# Shaping a minibinder against VgrG

The target is the type VI secretion system tip protein VgrG from Enterobacterales.

Target sequence: MSAKERFFKKVQQNNDRTPPGKNSVEAEIRLFRLRMDALAQQISQWFAESSIEVILSTKHIHDLSTIGYSLSSGICRYDITAIRLQNGDRSVSITPEQFCCETETGRVVMQATAPGFSQVFYLSMAPETGWFIRRERQSVKENAIMTEDLFFQAVDCLA

Starting minibinder: SIDYEIAKILKKIVKIGIKVLKIALKYKIKGEIYYINKEAMEIMVDTLDYLMKRNKSGKNEKILREVRDLLIEYTELLNKLERVQ

This is the structural model for those sequences.
Amino acid sequence: MSAKERFFKKVQQNNDRTPPGKNSVEAEIRLFRLRMDALAQQISQWFAESSIEVILSTKHIHDLSTIGYSLSSGICRYDITAIRLQNGDRSVSITPEQFCCETETGRVVMQATAPGFSQVFYLSMAPETGWFIRRERQSVKENAIMTEDLFFQAVDCLA
Amino acid sequence: SIDYEIAKILKKIVKIGIKVLKIALKYKIKGEIYYINKEAMEIMVDTLDYLMKRNKSGKNEKILREVRDLLIEYTELLNKLERVQ
């Protein structure tokens, strides 16, 4: 075995043994931020030229969920896009809250509100560009992929 | 140590804040209670972060983990209160 082969074998072994660190968590947070931006763009496109107002804002998060079992990971602080849909006295907020929540990644709360009506859904990141959605009282096992159809069902009170 | 004593006091402060937020949620009182406790959360998180960075020996791991867990609960209650109409 050449010295080059031993060198790169050691590099691979060390990478396989390296636990998730602050840099890995920061990369995951950047992904969460990008996914919220992408969701905001998609929603803005869906409601373009409609009477429904799409309002984007920036939320500053002090994320304690990234500490894990070891305190060496630290607290992550970041800005992330939050979304509000408004139609008169009817609204839907889509607000990121934290990166990790038990078995889910990227916890986002969707609250639909209209006169005499209030409903809460949880969103979490699914593979690639997708989102899981479930009602507040459903378990994680009941997550569904948030298709366009399910999204419009969830925000139906805006109509 | 001084850091341990600070962590103990922080733990008590977070517990009191949790009680305040639970009352606010029960009675759906948002207003100034929400904003005051949001600012307090930021200060308490900064204090925890400071103590975690100084805990290189791991001596205070247990108490700092207890404070972290309470602050997670505190933040979840704040998020619920933010959603109150």
């Amino acid at each position: 075995m050449s010295a080059k082969e031993r060198f790169f074998k050691k590099v691979q072994q060390n990478n396989d043994r390296t636990p998730p660190g602050k840099n890995s968590v920061e990369a995951e947070i950047r992904l969460f931020r990008l996914r919220m931006d992408a969701l905001a763009q998609q929603i803005s496109q869906w409601f373009a030229e409609s009477s429904i107002e799409v309002i984007l804002s920036t939320k500053h998060i002090h994320d304690l969920s990234t500490i894990g079992y070891s305190l060496s990971s630290g607290i992550c602080r970041y800005d992330i896009t939050a979304i509000r849909l408004q139609n008169g006295d009817r609204s839907v907020s889509i607000t990121p809250e934290q990166f990790c929540c038990e078995t889910e990644t990227g916890r986002v709360v969707m609250q639909a509100t209209a006169p005499g009506f209030s409903q809460v859904f949880y969103l979490s990141m699914a593979p690639e560009t997708g989102w899981f959605i479930r009602r507040e009282r459903q378990s994680v096992k009941e997550n569904a992929i948030m298709t366009e159809d399910l999204f419009f069902q969830a925000v139906d009170c805006l109509a | 140590s001084i850091d341990y004593e600070i962590a103990k006091i922080l733990k008590k402060i977070v517990k009191i804040g949790i009680k305040v937020l639970k009352i606010a949620l029960k009675y759906k009182i948002k207003g100034e209670i929400y904003y005051i406790n949001k600012e307090a959360m930021e200060i308490m998180v900064d204090t925890l972060d400071y103590l975690m960075k100084r805990n290189k020996s791991g001596k205070n791991e247990k108490i700092l983990r207890e404070v972290r867990d309470l602050l997670i609960e505190y933040t979840e209650l704040l998020n619920k209160l933010e959603r109150v109409q």

All structures here are predictions, and every effect on binding is computed from them rather than measured.

## The target loop and neighboring His62 and Arg77

The first design makes two replacements in binder helix 3, Glu61→Leu and Leu71→Phe. Glu61 rests against target Leu71, while the binder's own Leu71 grazes target Leu64. The pair is predicted to weaken binding greatly relative to the starting sequence, which remains the reference, the best design so far. No reliable pose emerges, so contacts cannot explain the loss.

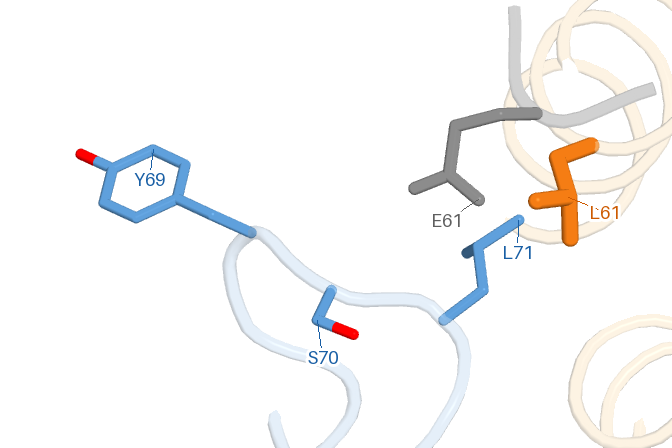
Glu61→Leu laid onto the reference pose near target Tyr69, Ser70 and Leu71, with the old side chain gray, the new one orange and target residues blue. These views use one predicted model apiece and draw its polar contacts as dashes; the description keeps to bonds found in a majority of the models.

Next come Met41→Thr in helix 2 and Ile72→Phe in helix 3, where the old residues lie against target His62 and Leu64, respectively. The result is computed to be unfavorable. The binder's placement is uncertain, but threonine may be too short, or phenylalanine too bulky.

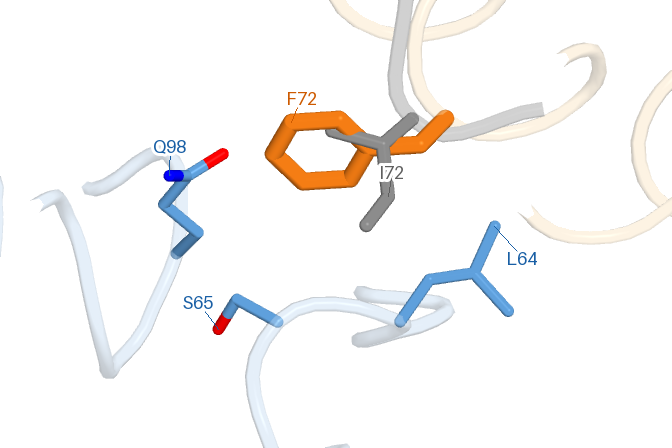
Ile72→Phe beside target Leu64, Ser65 and Gln98.

Asp49→Ile is paired with Leu71→Glu. Asp49, in helix 2, touches target Ile75 and forms a salt bridge with target Arg77, while binder Leu71 brushes target Leu64. Binding is predicted to weaken. Ile49 hardly reaches Arg77, Glu71 remains marginal, and binder Val45 loses contact with Ile75. Removing the arginine's charge partner is a plausible cause.

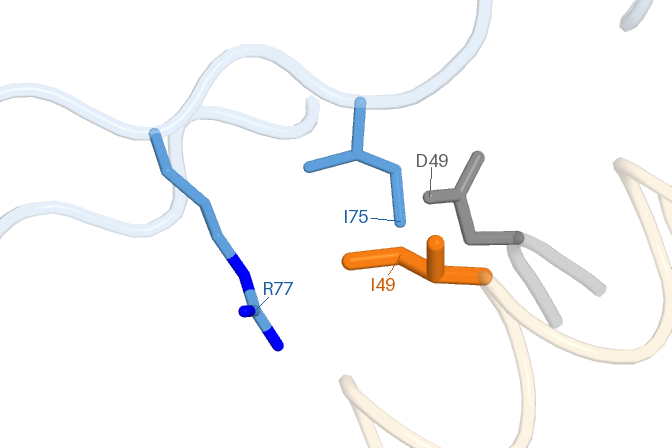
Asp49→Ile with target Ile75 and Arg77.

## From the Glu97 strand to the loop at Leu64

Another design combines Leu48→Gln in helix 2 with Glu76→Arg in helix 3. The old residues only skim target Leu64 and Gln98, respectively. This combination is predicted to strengthen binding and becomes the reference.

Arg76 forms a salt bridge with target Glu97 and a hydrogen bond with Gln98, despite lying against the target's like-charged Arg107. Gln48 makes only glancing contacts. Elsewhere, binder Arg68 gains hydrogen bonds to the backbone of target Leu64 and Ser65, and binder Leu71 settles against that leucine, while packing on target Leu71 is lost. Swapping an acid for a hydrogen-bond donor near Glu97 probably helps, though Gln48 may contribute.

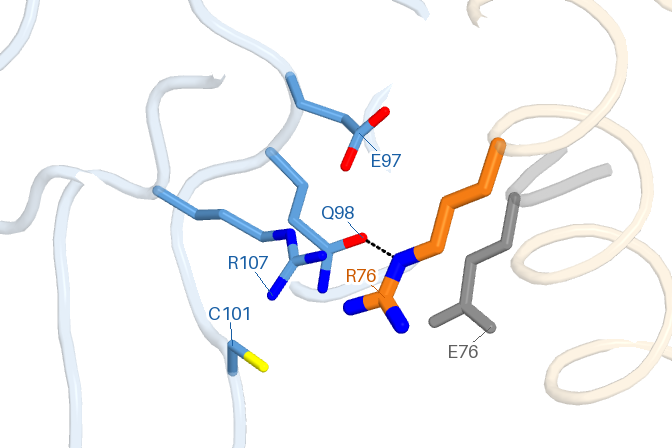
Glu76→Arg among target Glu97, Gln98, Cys101 and Arg107.

Met41→Phe and Arg65→Tyr follow. Met41 touches target His62, and Arg65, in helix 3, now has no stable partner. The design is computed to be favorable, so both replacements enter the reference. Phe41 spans target His62 and Leu64, and Tyr65 leans on target Ile67. The rings likely cover more nonpolar surface, although their shares cannot be separated.

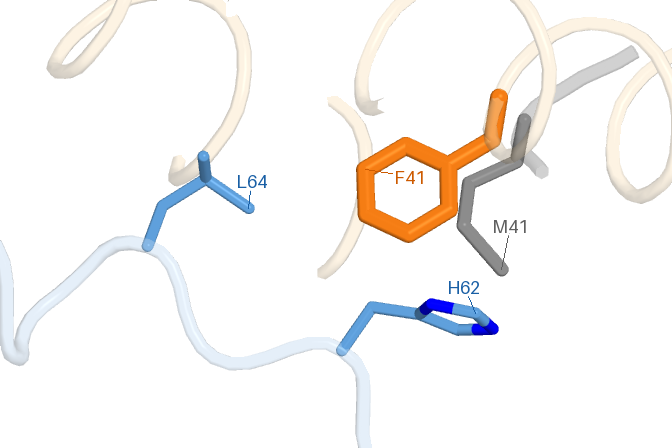
Met41→Phe beside target His62 and Leu64.

Gly17→Leu in helix 1 and Thr75→Gln in helix 3 alter residues with no lasting target contact. A large weakening of binding is predicted. Leu17 stays off the target, while Gln75 hydrogen-bonds to the backbone of target His62. New salt bridges appear, but binder Arg68 loses its backbone bonds, suggesting that the added contacts displace more useful ones.

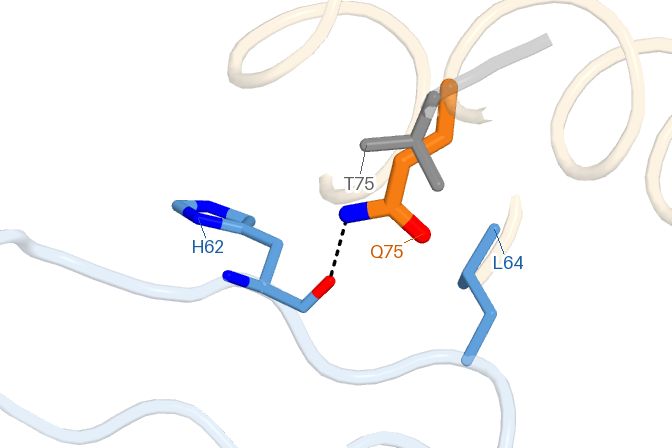
Thr75→Gln with target His62 and Leu64.

Gln48→Leu and Tyr65→Arg restore two starting residues. In the reference, Gln48 lightly touches target Leu64, Ile67 and Ile75, and Tyr65 covers Ile67. The reversal is computed to be strongly unfavorable. Leu48 only grazes the target, binder Arg65, Met52 and Glu61 meet target Leu71, and binder Arg68 again loses its backbone bonds. The loop seems better held around target Leu64 to Ile67 than at Leu71.

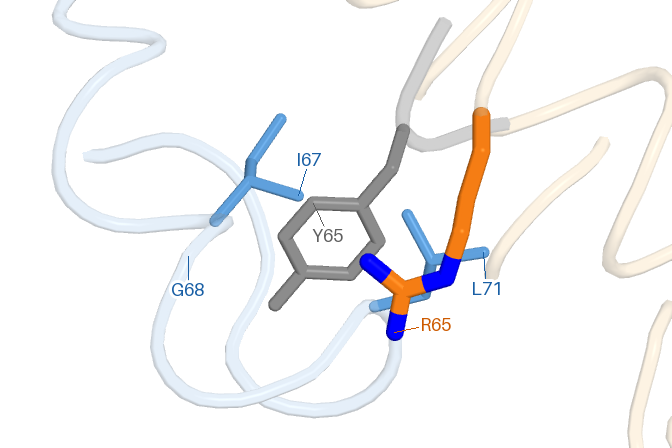
Tyr65→Arg near target Ile67, Gly68 and Leu71.

The next design carries Ile72→Ser and Asn79→His in helix 3. Ile72 sits against target Leu64 and Ser65, and Asn79 hydrogen-bonds to target Lys59 and Glu97. Together they are predicted to weaken binding sharply. Ser72 scarcely reaches Leu64, and His79 touches Glu97 without either hydrogen bond. The binder shifts, parting its Phe41 from target His62 and its Tyr65 from target Ile67. Lost nonpolar bulk, lost polar bonds or both could be responsible.

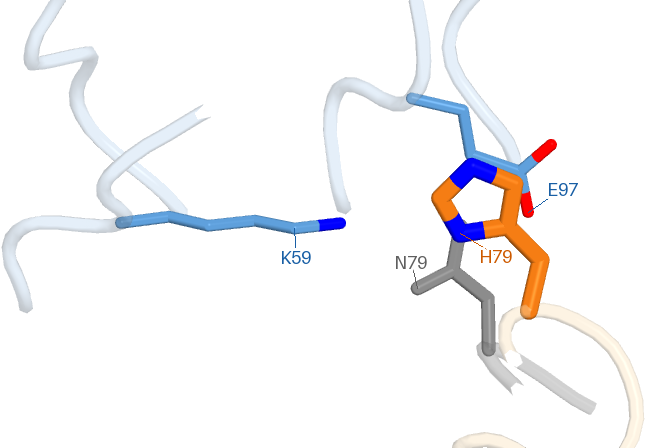
Asn79→His with target Lys59 and Glu97.

## Helix 2 across Ile75, Arg77 and His62 of the target

Tyr27→Gly changes a helix 1 residue with no regular target contact, while Asp49→Glu lengthens the acid that meets target Ile75 and Arg77. The pair is computed to be favorable and is carried forward as the reference. Gly27 has no partner either, Glu49 keeps both contacts, and binder Glu82 gains a salt bridge with target Lys59. The longer acid may reach Arg77 more comfortably, but the contacts do not settle the cause.

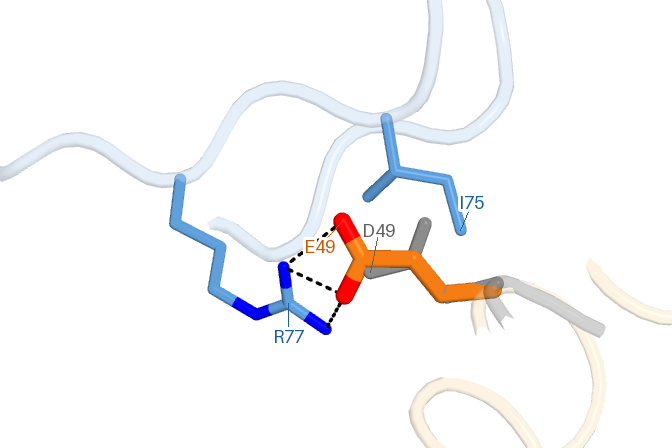
Asp49→Glu beside target Ile75 and Arg77.

Gln48→Phe comes with Tyr65→Val. Gln48 skims target Leu64, Ile67 and Ile75, and Tyr65 rests on Ile67. Binding is predicted to weaken substantially. Phe48 presses on Ile75, but Val65 has no steady partner, the pose moves, and binder Glu49 and Met52 lose packing. The new ring may crowd its neighbors, or valine may be too short to hold the loop.

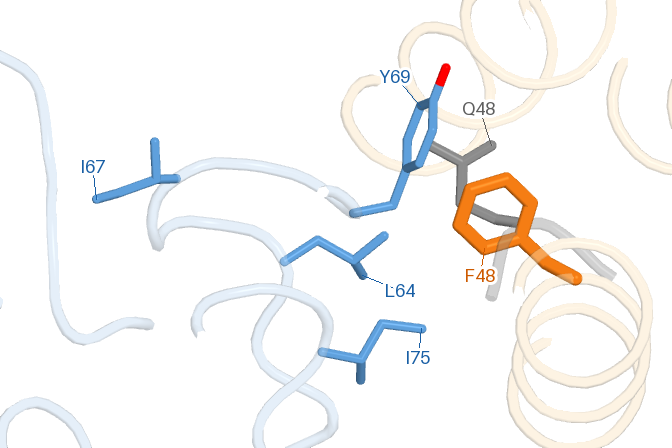
Gln48→Phe among target Leu64, Ile67, Tyr69 and Ile75.

Val45→Trp and Arg76→Val change both contacting helices. Val45 nestles against target His62 and Ile75, and Arg76 bonds with target Glu97 and Gln98. This design is computed to be highly unfavorable and has no dependable pose. Tryptophan plausibly overfills its site, and valine's side chain cannot supply polar bonds.

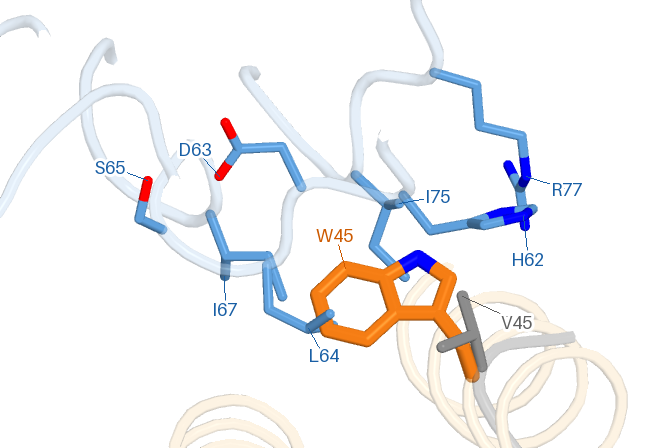
Val45→Trp laid onto the reference pose, with target residues including His62, Leu64, Ile75 and Arg77.

With Glu42→Thr and Glu82→Gln, the design replaces one acid lying against target His62 and another paired with target Lys59. These replacements are predicted to weaken binding greatly. The complex is too uncertain to show why, though reduced attraction to basic target residues is possible.

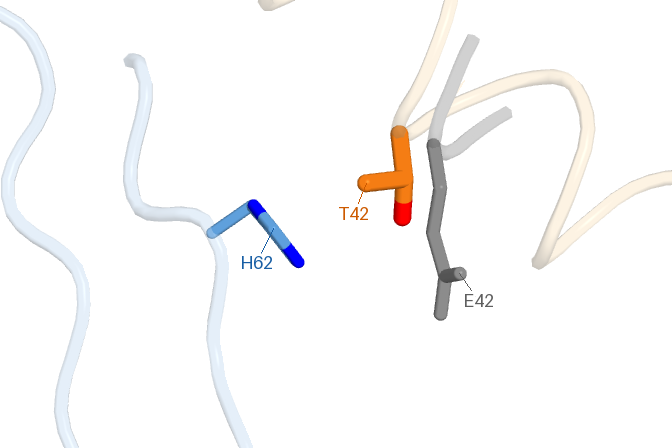
Glu42→Thr next to target His62.

Glu49→Trp and Asn79→Leu replace, respectively, the partner of target Ile75 and Arg77 and the amide linking target Lys59 and Glu97. The computed effect is very unfavorable. No trustworthy pose results, but neither new side chain can reproduce the old polar bonds, which likely matters.

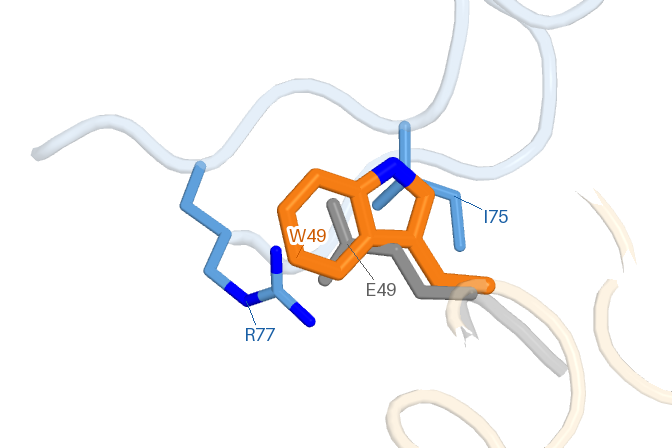
Glu49→Trp laid onto the reference pose beside target Ile75 and Arg77.

## The arginines of binder helix 3

Arg76→His is combined with Arg83→Thr. Arg76 engages target Glu97 and Gln98, and Arg83 hydrogen-bonds to target Gln111. Predicted binding is essentially unchanged, and the reference stays. His76 hydrogen-bonds to both Glu97 and Gln98, while Thr83 has no stable contact. Hydrogen bonding at position 76 may matter more than charge, or less repulsion from target Arg107 may offset the losses.

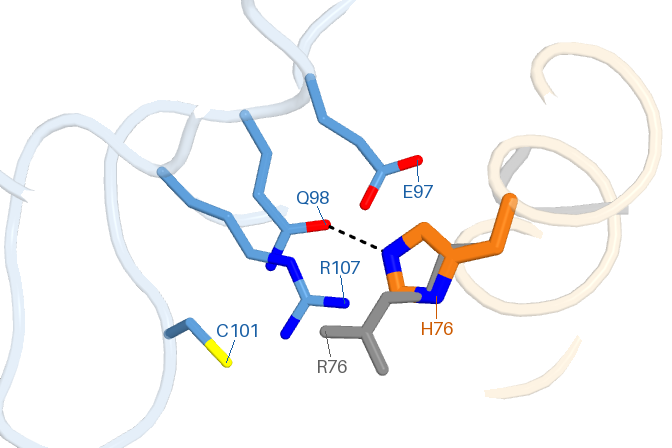
Arg76→His among target Glu97, Gln98, Cys101 and Arg107.

Tyr65→Val and Arg68→Lys alter two residues touching target Ile67, with Arg68 also bonding to the backbone of target Leu64 and Ser65. The design is predicted to weaken binding severely. Val65 loses contact, and Lys68 keeps Ile67 but not the backbone bonds. Lysine probably cannot match arginine's branched array of donors, although losing the tyrosine could also explain the result.

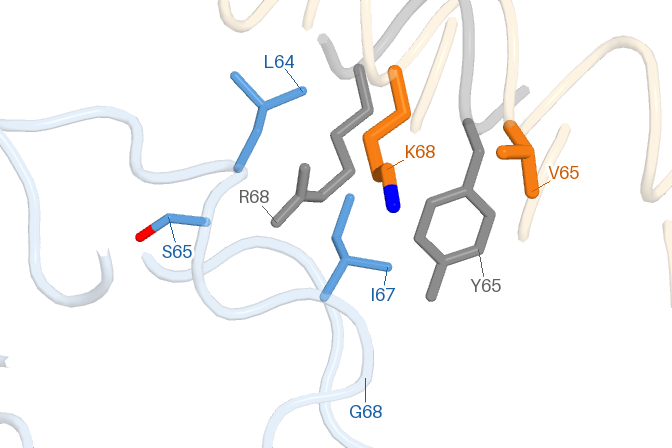
Arg68→Lys and Tyr65→Val with target Leu64, Ser65, Ile67 and Gly68.

## The whole interface

The best design carries Tyr27→Gly, Met41→Phe, Leu48→Gln, Asp49→Glu, Arg65→Tyr and Glu76→Arg. Its interface is confidently modelled, and it is predicted to bind much more strongly than the start.

Final sequence: SIDYEIAKILKKIVKIGIKVLKIALKGKIKGEIYYINKEAFEIMVDTQEYLMKRNKSGKNEKILYEVRDLLIEYTRLLNKLERVQ

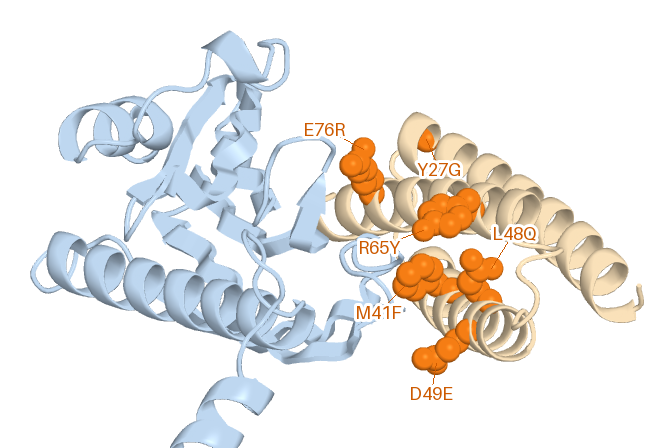
The final complex, with the target pale blue, the binder pale orange and side chains that differ from the start as orange spheres.

Because replacements come in pairs, individual preferences are inferences. The predictions favor nonpolar cover for target His62, Leu64, Ile67 and Ile75, supplied by aromatic rings at binder positions 41 and 65 alongside Val45, Met52, Leu71 and Ile72. Binder Arg68 holds the target loop's backbone.

Around this patch, they favor matched polar partners: acids at binder positions 46 and 49 for target Arg77, binder Glu42 beside target His62, binder Glu82 for target Lys59, and binder Asn79 between target Lys59 and Glu97. Binder position 76 suits a hydrogen-bonding residue, arginine or histidine, while Arg83 appears replaceable.

They disfavor large rings at binder positions 45, 48 and 72, small residues at 41, 65 and 72, and hydrophobic replacements at 49, 76 and 79. They also argue against adding contacts at the expense of the bonds from binder Arg68 to the target backbone.